The target is an mRNA interferase from Fusobacterium, or possibly one domain of it.

Target sequence: MVERGDIIIINFDPVKGYEQAGKRPALVISNEKFYRIFKLAVILPITNNTKDFPFHVLLDDRTNIKGAILCEHLRTVDLEERKYNKVEKLPENLLEEVLEKVSLIFQ

Starting design, an 80-residue minibinder with three helices: MSRREYREARRFLRRLNRVAEQALRAFARLIRRYDGPDDDPSKVSAAAERAFVRDFAAAARRELAKLDPRLLRAWLGFLQ

Predicted complex (target, then binder):
Amino acid sequence: MVERGDIIIINFDPVKGYEQAGKRPALVISNEKFYRIFKLAVILPITNNTKDFPFHVLLDDRTNIKGAILCEHLRTVDLEERKYNKVEKLPENLLEEVLEKVSLIFQ
Amino acid sequence: MSRREYREARRFLRRLNRVAEQALRAFARLIRRYDGPDDDPSKVSAAAERAFVRDFAAAARRELAKLDPRLLRAWLGFLQ
């Protein structure tokens, strides 16, 4: 069971040129209803590369996971096929910033 | 939700995922140009940032236009 704002550790399949394989942190941005209906989640990867980029949101001391949320690397993943663990929740004000940046992609 | 509607939604979600992956690959050159050299990534002019956001948003909209707009709108509701 996942909901919007959950930070999870999940196995990624690499996208050529953009991802490392293996277990990586990610933010869930889809709501609980989406998970209940489809057993899927819409996620944004979290990376240790914190270079300044308009669609990245930097994490700070309010989370144990460090790095930047990649708002442009949106993916839908199947949580029945992939092992995952919930590790914490993103603070609401950071989640609002993330969702604002995602909305710019879908304007 | 009917079984037919559920299957339609699942097909849409797979297409959306493929479109997103293709968009990222198509943007690889633009992203690398914006990212600059590794040892001086910290400053981007406001004009350059606006231009990148505009170009990326336009390219994303072109890819999203390939999707059923009714299903895309319904999908966006799951992010609220």
């Amino acid at each position: 069971m996942v909901e919007r704002g959950d930070i999870i550790i999940i196995n990624f399949d690499p996208v050529k040129g953009y991802e490392q394989a293996g277990k990586r942190p990610a933010l869930v941005i889809s709501n609980e209803k989406f998970y209940r209906i489809f057993k899927l989640a819409v996620i944004l990867p979290i990376t240790n590369n914190t270079k300044d980029f308009p669609f990245h949101v930097l994490l700070d001391d309010r989370t144990n996971i460090k790095g930047a949320i990649l708002c442009e690397h949106l993916r839908t993943v199947d949580l029945e096929e992939r092992k995952y663990n919930k590790v914490e929740k993103l603070p609401e004000n950071l989640l609002e910033e993330v969702l604002e940046k995602v909305s710019l992609i879908f304007q | 939700m009917s079984r037919r509607e559920y299957r339609e939604a699942r097909r849409f979600l797979r297409r959306l995922n493929r479109v997103a992956e293709q968009a990222l690959r198509a943007f690889a050159r633009l992203i690398r140009r914006y990212d600059g050299p590794d040892d001086d990534p910290s400053k981007v002019s406001a004009a350059a940032e606006r231009a990148f956001v505009r170009d990326f948003a336009a390219a994303a909209r072109r890819e999203l236009a390939k999707l059923d707009p009714r299903l895309l709108r319904a999908w966006l509701g799951f992010l609220q």

The site on the target includes a helix bearing F34, I37 and F38, a second helix bearing L104, I105 and F106, the loop from K51 to F55, and the stretch from E72 to D78. Nothing here is measured: the structures are predicted, and each outcome reflects a model's assessment of the interface. Each design is built on and compared with the reference, the best design so far, which is initially the starting sequence.

## Design 1: R10T, E21V

In binder helix 1, R10 lies against target F38 and L40, hydrogen-bonds to the F38 backbone and forms a salt bridge with D78. E21 only grazes target R75. With threonine and valine in their places, the design is expected to be a much weaker binder. The model finds no reliable placement for it. Threonine probably cannot reach the arginine's partners, and both new residues are β-branched, which suits a helix poorly.

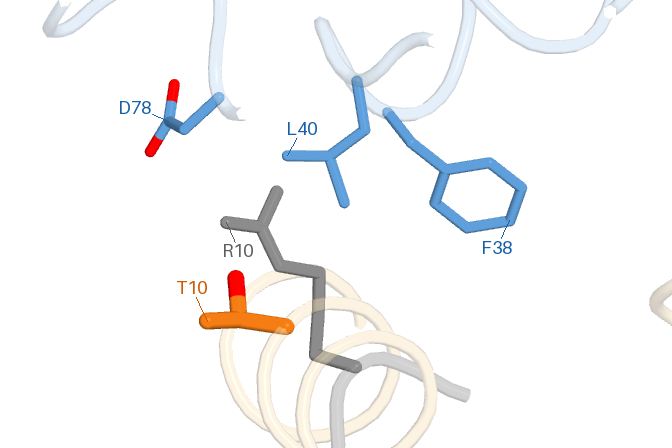
R10T beside target F38, L40 and D78, with the old side chain gray, the new one orange and target residues blue. Dashes in these pictures mark polar contacts in a single prediction; only those that persist from model to model count as bonds in the text.

## Design 2: A60I, L79A

A60 in helix 2 brushes target I105. L79 in helix 3 nestles against target I29, S30 and V42, and its backbone hydrogen-bonds to R4. Predicted binding is sharply reduced, and the complex is too uncertain to show new contacts. Alanine may leave the leucine's niche empty, though crowding by isoleucine could also contribute.

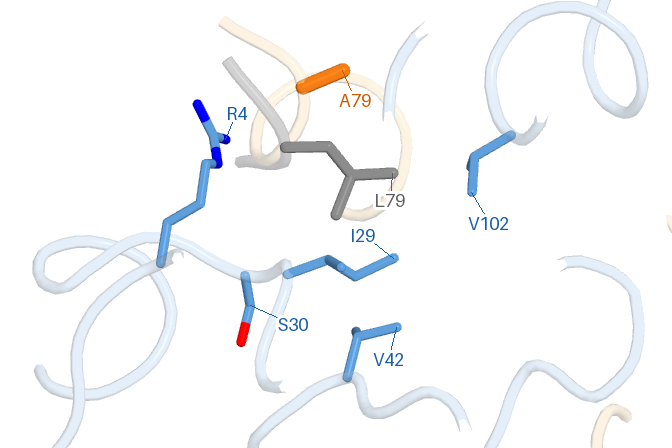
L79A with target R4, I29, S30, V42 and V102.

## Design 3: A9D, E49D

A9 in helix 1 touches target F38, and E49 in helix 2 rests on target P54. With aspartate at both, the design is far less likely to bind, by the model. D49 still meets P54, but D9 has no stable partner. The binder shifts, and its R10 loses the links to target L40, D78 and the F38 backbone. A charge beside the F38 ring is a plausible cause, although the changes are not separated.

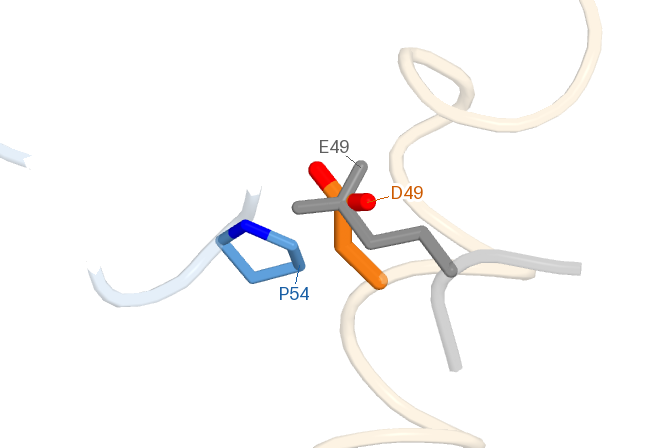
E49D next to target P54.

## Design 4: E49R, F78A

Binder E49 contacts target P54. F78 in helix 3 sits among target K33, F34, I37 and F38, with backbone hydrogen bonds to N31. Expected binding falls steeply, and no dependable bound arrangement emerges. Removing a ring from this largely hydrophobic cluster seems costly, but the charge reversal at 49 may share the blame.

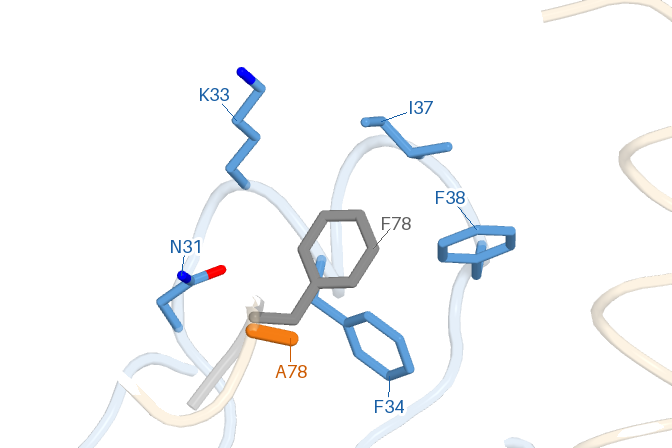
F78A among target N31, K33, F34, I37 and F38.

## Design 5: R10K

Lysine replaces the binder arginine that reaches target F38, L40 and D78. This single change gives a much weaker predicted binder, which the model cannot dock with confidence. Positive charge alone is apparently insufficient. Arginine's flat guanidinium group may matter because it can pack and donate several hydrogen bonds at once.

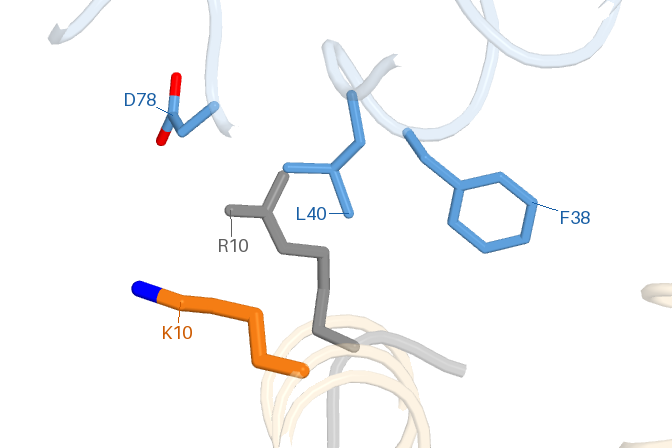
R10K with target F38, L40 and D78.

## Design 6: Y6R, L24Y

In helix 1, Y6 covers target I37 and F38, while L24 meets target E72 and H73. The model rates binding as far less likely. Y24 keeps the leucine's partners, but R6 only skims I37 and F38, and binder L13 also loses F38. Thinner cover of this hydrophobic patch may explain the drop, though a cost from Y24 cannot be excluded.

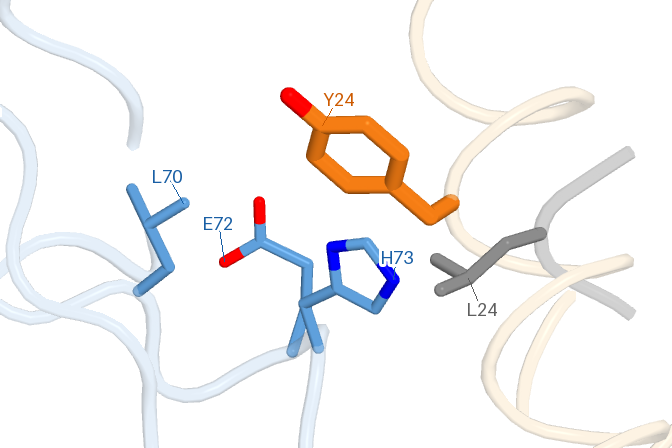
L24Y near target L70, E72 and H73.

## Design 7: W75L, F78W

Both changes fall in helix 3, where W75 spans target F34, V42, L74 and F106, and F78 fits against target K33, F34, I37 and F38. Predicted binding is greatly reduced, with no trustworthy model of the complex. Leucine may underfill one space, tryptophan may overfill the other, or both.

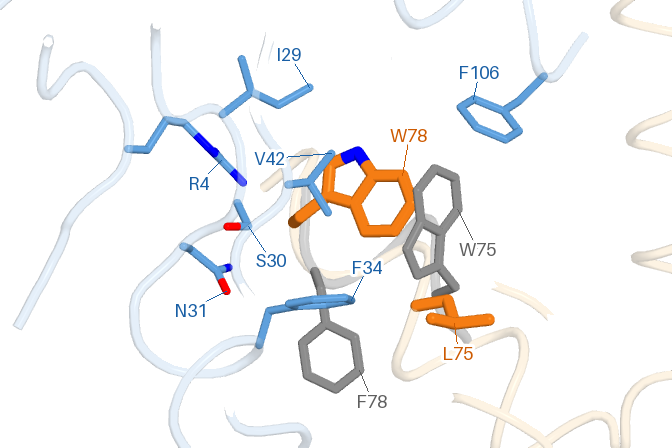
F78W and W75L with target residues including N31, F34, V42 and F106.

## Design 8: L24R, D39G

Binder L24 touches target E72 and H73, while D39, in the loop after helix 1, has no lasting target contact. This design is expected to be a stronger binder and becomes the reference. R24 lies along H73 and hydrogen-bonds to the target L74 backbone, and G39 remains without a partner. Binder A60 settles onto target I105, while binder D35 loses its salt bridge to target K51. The gain could come from a better match to the polar surface at 24 or from a more flexible loop.

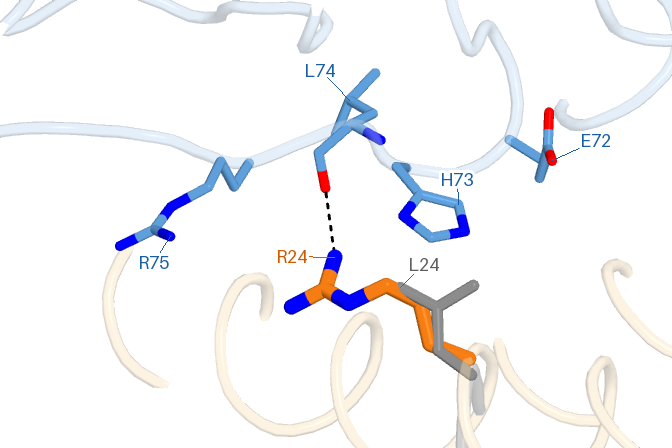
L24R alongside target E72, H73, L74 and R75.

## Design 9: L64F

L64 in helix 2 leans on target F106. Phenylalanine improves predicted binding, and the change is carried forward. F64 contacts both I105 and F106, and binder P41 now meets target K51. The larger ring probably covers this hydrophobic pair more fully than leucine does.

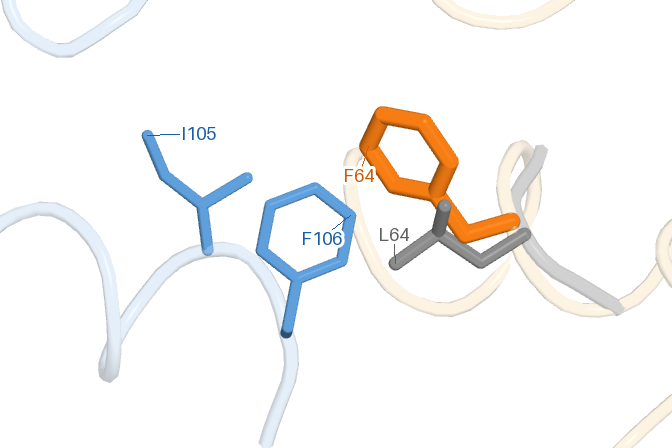
L64F against target I105 and F106.

## Design 10: D35Y, A57R

In the reference, D35 in helix 1 has no steady partner, and A57 in helix 2 scarcely reaches target L104. The new design is more likely to bind, by the model, and takes over as the reference. Y35 rests on target F53, while R57 runs along target F55 and L104 and hydrogen-bonds to the L104 backbone. Binder F27 gains target F55 and the G39 backbone bonds to target K51, although binder Y34 and F52 let go of F53. Both longer side chains plausibly bridge gaps, so neither gets sole credit.

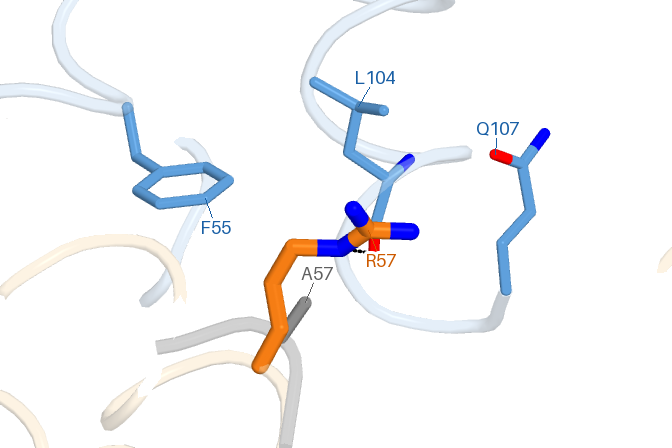
A57R with target F55, L104 and Q107.

## Design 11: N17L, L76Q

N17 in helix 1 touches target T76 and hydrogen-bonds to its backbone. Binder L76 in helix 3 lies on target F106. Predicted binding is reduced, so the reference stands. L17 keeps the contact without the hydrogen bond, and Q76 trades packing for a bond to the F106 backbone. Binder R24 also loses its bond to target L74. Either swap may mismatch polarity, with leucine facing a backbone group and glutamine an aromatic ring.

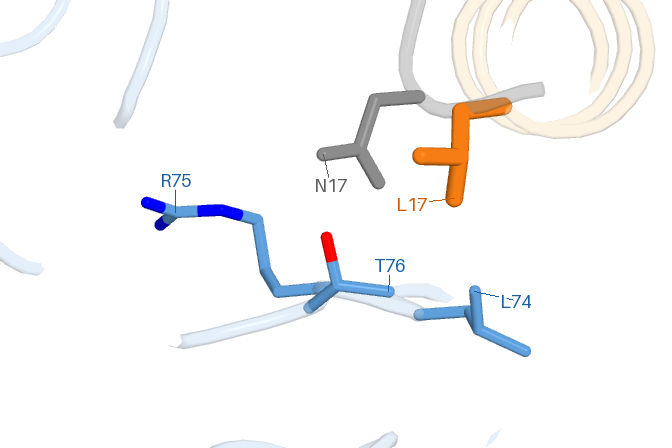
N17L beside target L74, R75 and T76.

## Design 12: R24M

Binder R24 contacts target E72 and H73 and bonds to the L74 backbone. With methionine, predicted binding is essentially unchanged, and the reference keeps arginine. M24 retains only H73, which suggests that the hydrogen bond and the E72 contact are dispensable here.

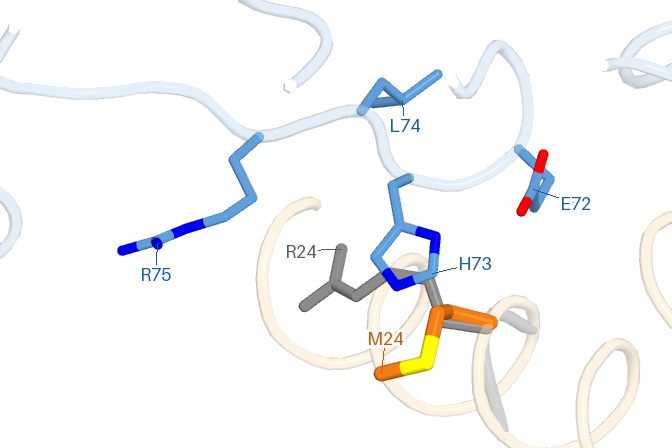
R24M with target E72, H73, L74 and R75.

## Design 13: Y35I, P41W

Binder Y35 meets target F53, and P41 in the adjoining loop tucks against target K51, D52 and F53. A weaker binder is expected. I35 hardly reaches F53, while W41 contacts D52, F53 and P54 but not K51. The bond from binder G39 to K51 also disappears. Shorter reach at 35 or the loss of proline's loop constraint could be responsible.

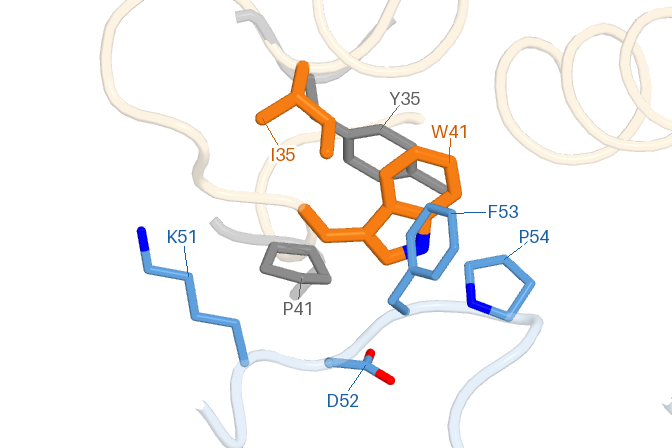
P41W and Y35I by target K51, D52, F53 and P54.

## Design 14: R24H

Histidine replaces the binder arginine facing target E72, H73 and L74. The model finds binding about as likely as before, and the reference stays. H24 both touches and hydrogen-bonds to H73. Arginine, methionine and histidine all contact H73, which may be most of what this position needs.

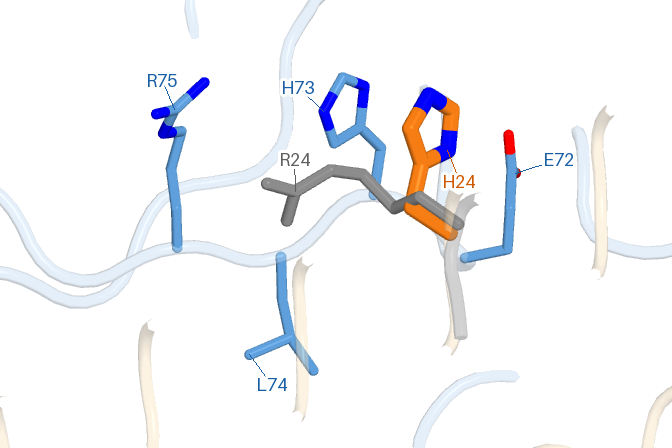
R24H near target E72, H73, L74 and R75.

## Design 15: F27K, L79Y

F27 in helix 1 sits against target F55, H56 and E72, and binder L79 fills the niche at target I29, S30 and V42. Modelled binding drops sharply. K27 forms a salt bridge with E72 and a hydrogen bond with target H73, but Y79 holds no stable contact and the binder moves. Tyrosine may be too large for the niche, and the new polar links apparently do not offset the lost packing.

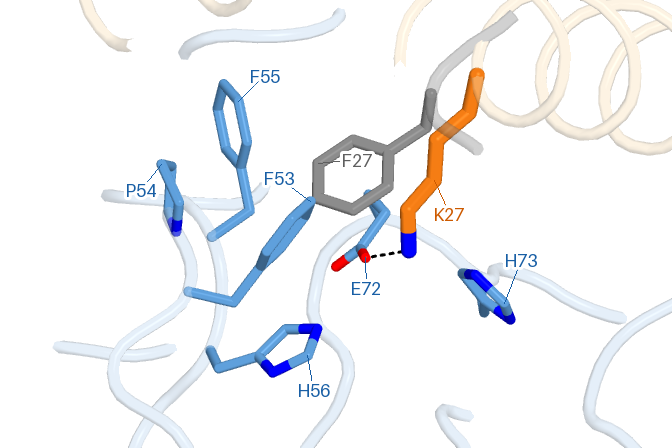
F27K with target residues including F55, H56, E72 and H73.

## Design 16: Y6R, F78A

Binder Y6 and F78 both cover target I37 and F38, and F78 also meets K33, F34 and, through its backbone, N31. Predicted binding is reduced, and neither change is kept. A78 preserves the N31 bonds but packs only against F34, while R6 just grazes target E80. Binder A9 and R10 lose F38 as well. The likely cost is uncovering the I37 and F38 patch, though each change's share is unknown.

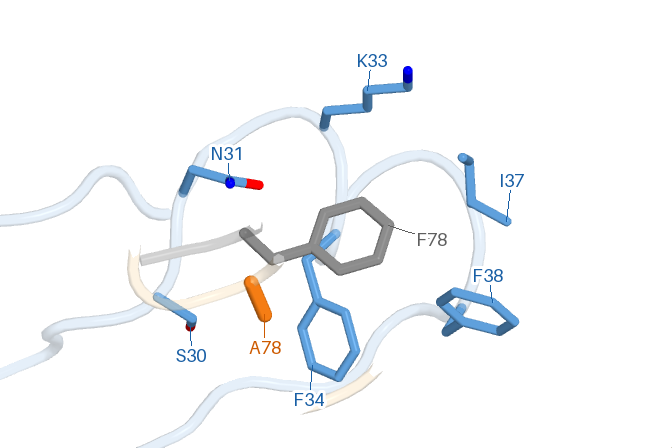
F78A beside target S30, N31, K33, F34, I37 and F38.

## What the predictions favor

The best overall is design 10, which carries L24R, D35Y, D39G, A57R and L64F. It is expected to be a much stronger binder than the start, and its interface is modelled with confidence.

Final sequence: MSRREYREARRFLRRLNRVAEQARRAFARLIRRYYGPDGDPSKVSAAAERAFVRDFRAAARREFAKLDPRLLRAWLGFLQ

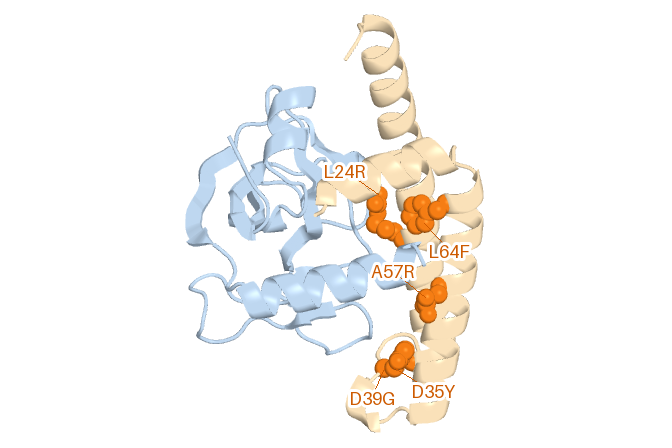
The whole final complex, with the target pale blue, the binder pale orange and side chains that differ from the start as orange spheres.

The predictions favor a binder that covers the target's hydrophobic patches with well-fitted side chains. Binder Y6, A9, L13 and F78 surround the patch at target F34, I37 and F38, with arginine preferred over lysine at neighboring position 10. Binder F64, W75 and L76 enclose target F106, and L79 fits beside target I29 and V42. Along the target's K51 to F55 loop, the favored set is aromatic residues at binder 27 and 35, glycine at 39, proline at 41 and a long arginine at 57. Binder N17 and the backbone of residues 78 to 80 add hydrogen bonds, while position 24 accepts arginine, methionine or histidine.

The preferences for R10 and F64 rest on single changes, and the others are inferred from paired changes or contacts. On that evidence, the predictions argue against charges at binder 6, 9 or 27, smaller side chains at 35, 75, 78 or 79, bulkier ones at 41, 78 or 79, and swapping polarity at 17 and 76.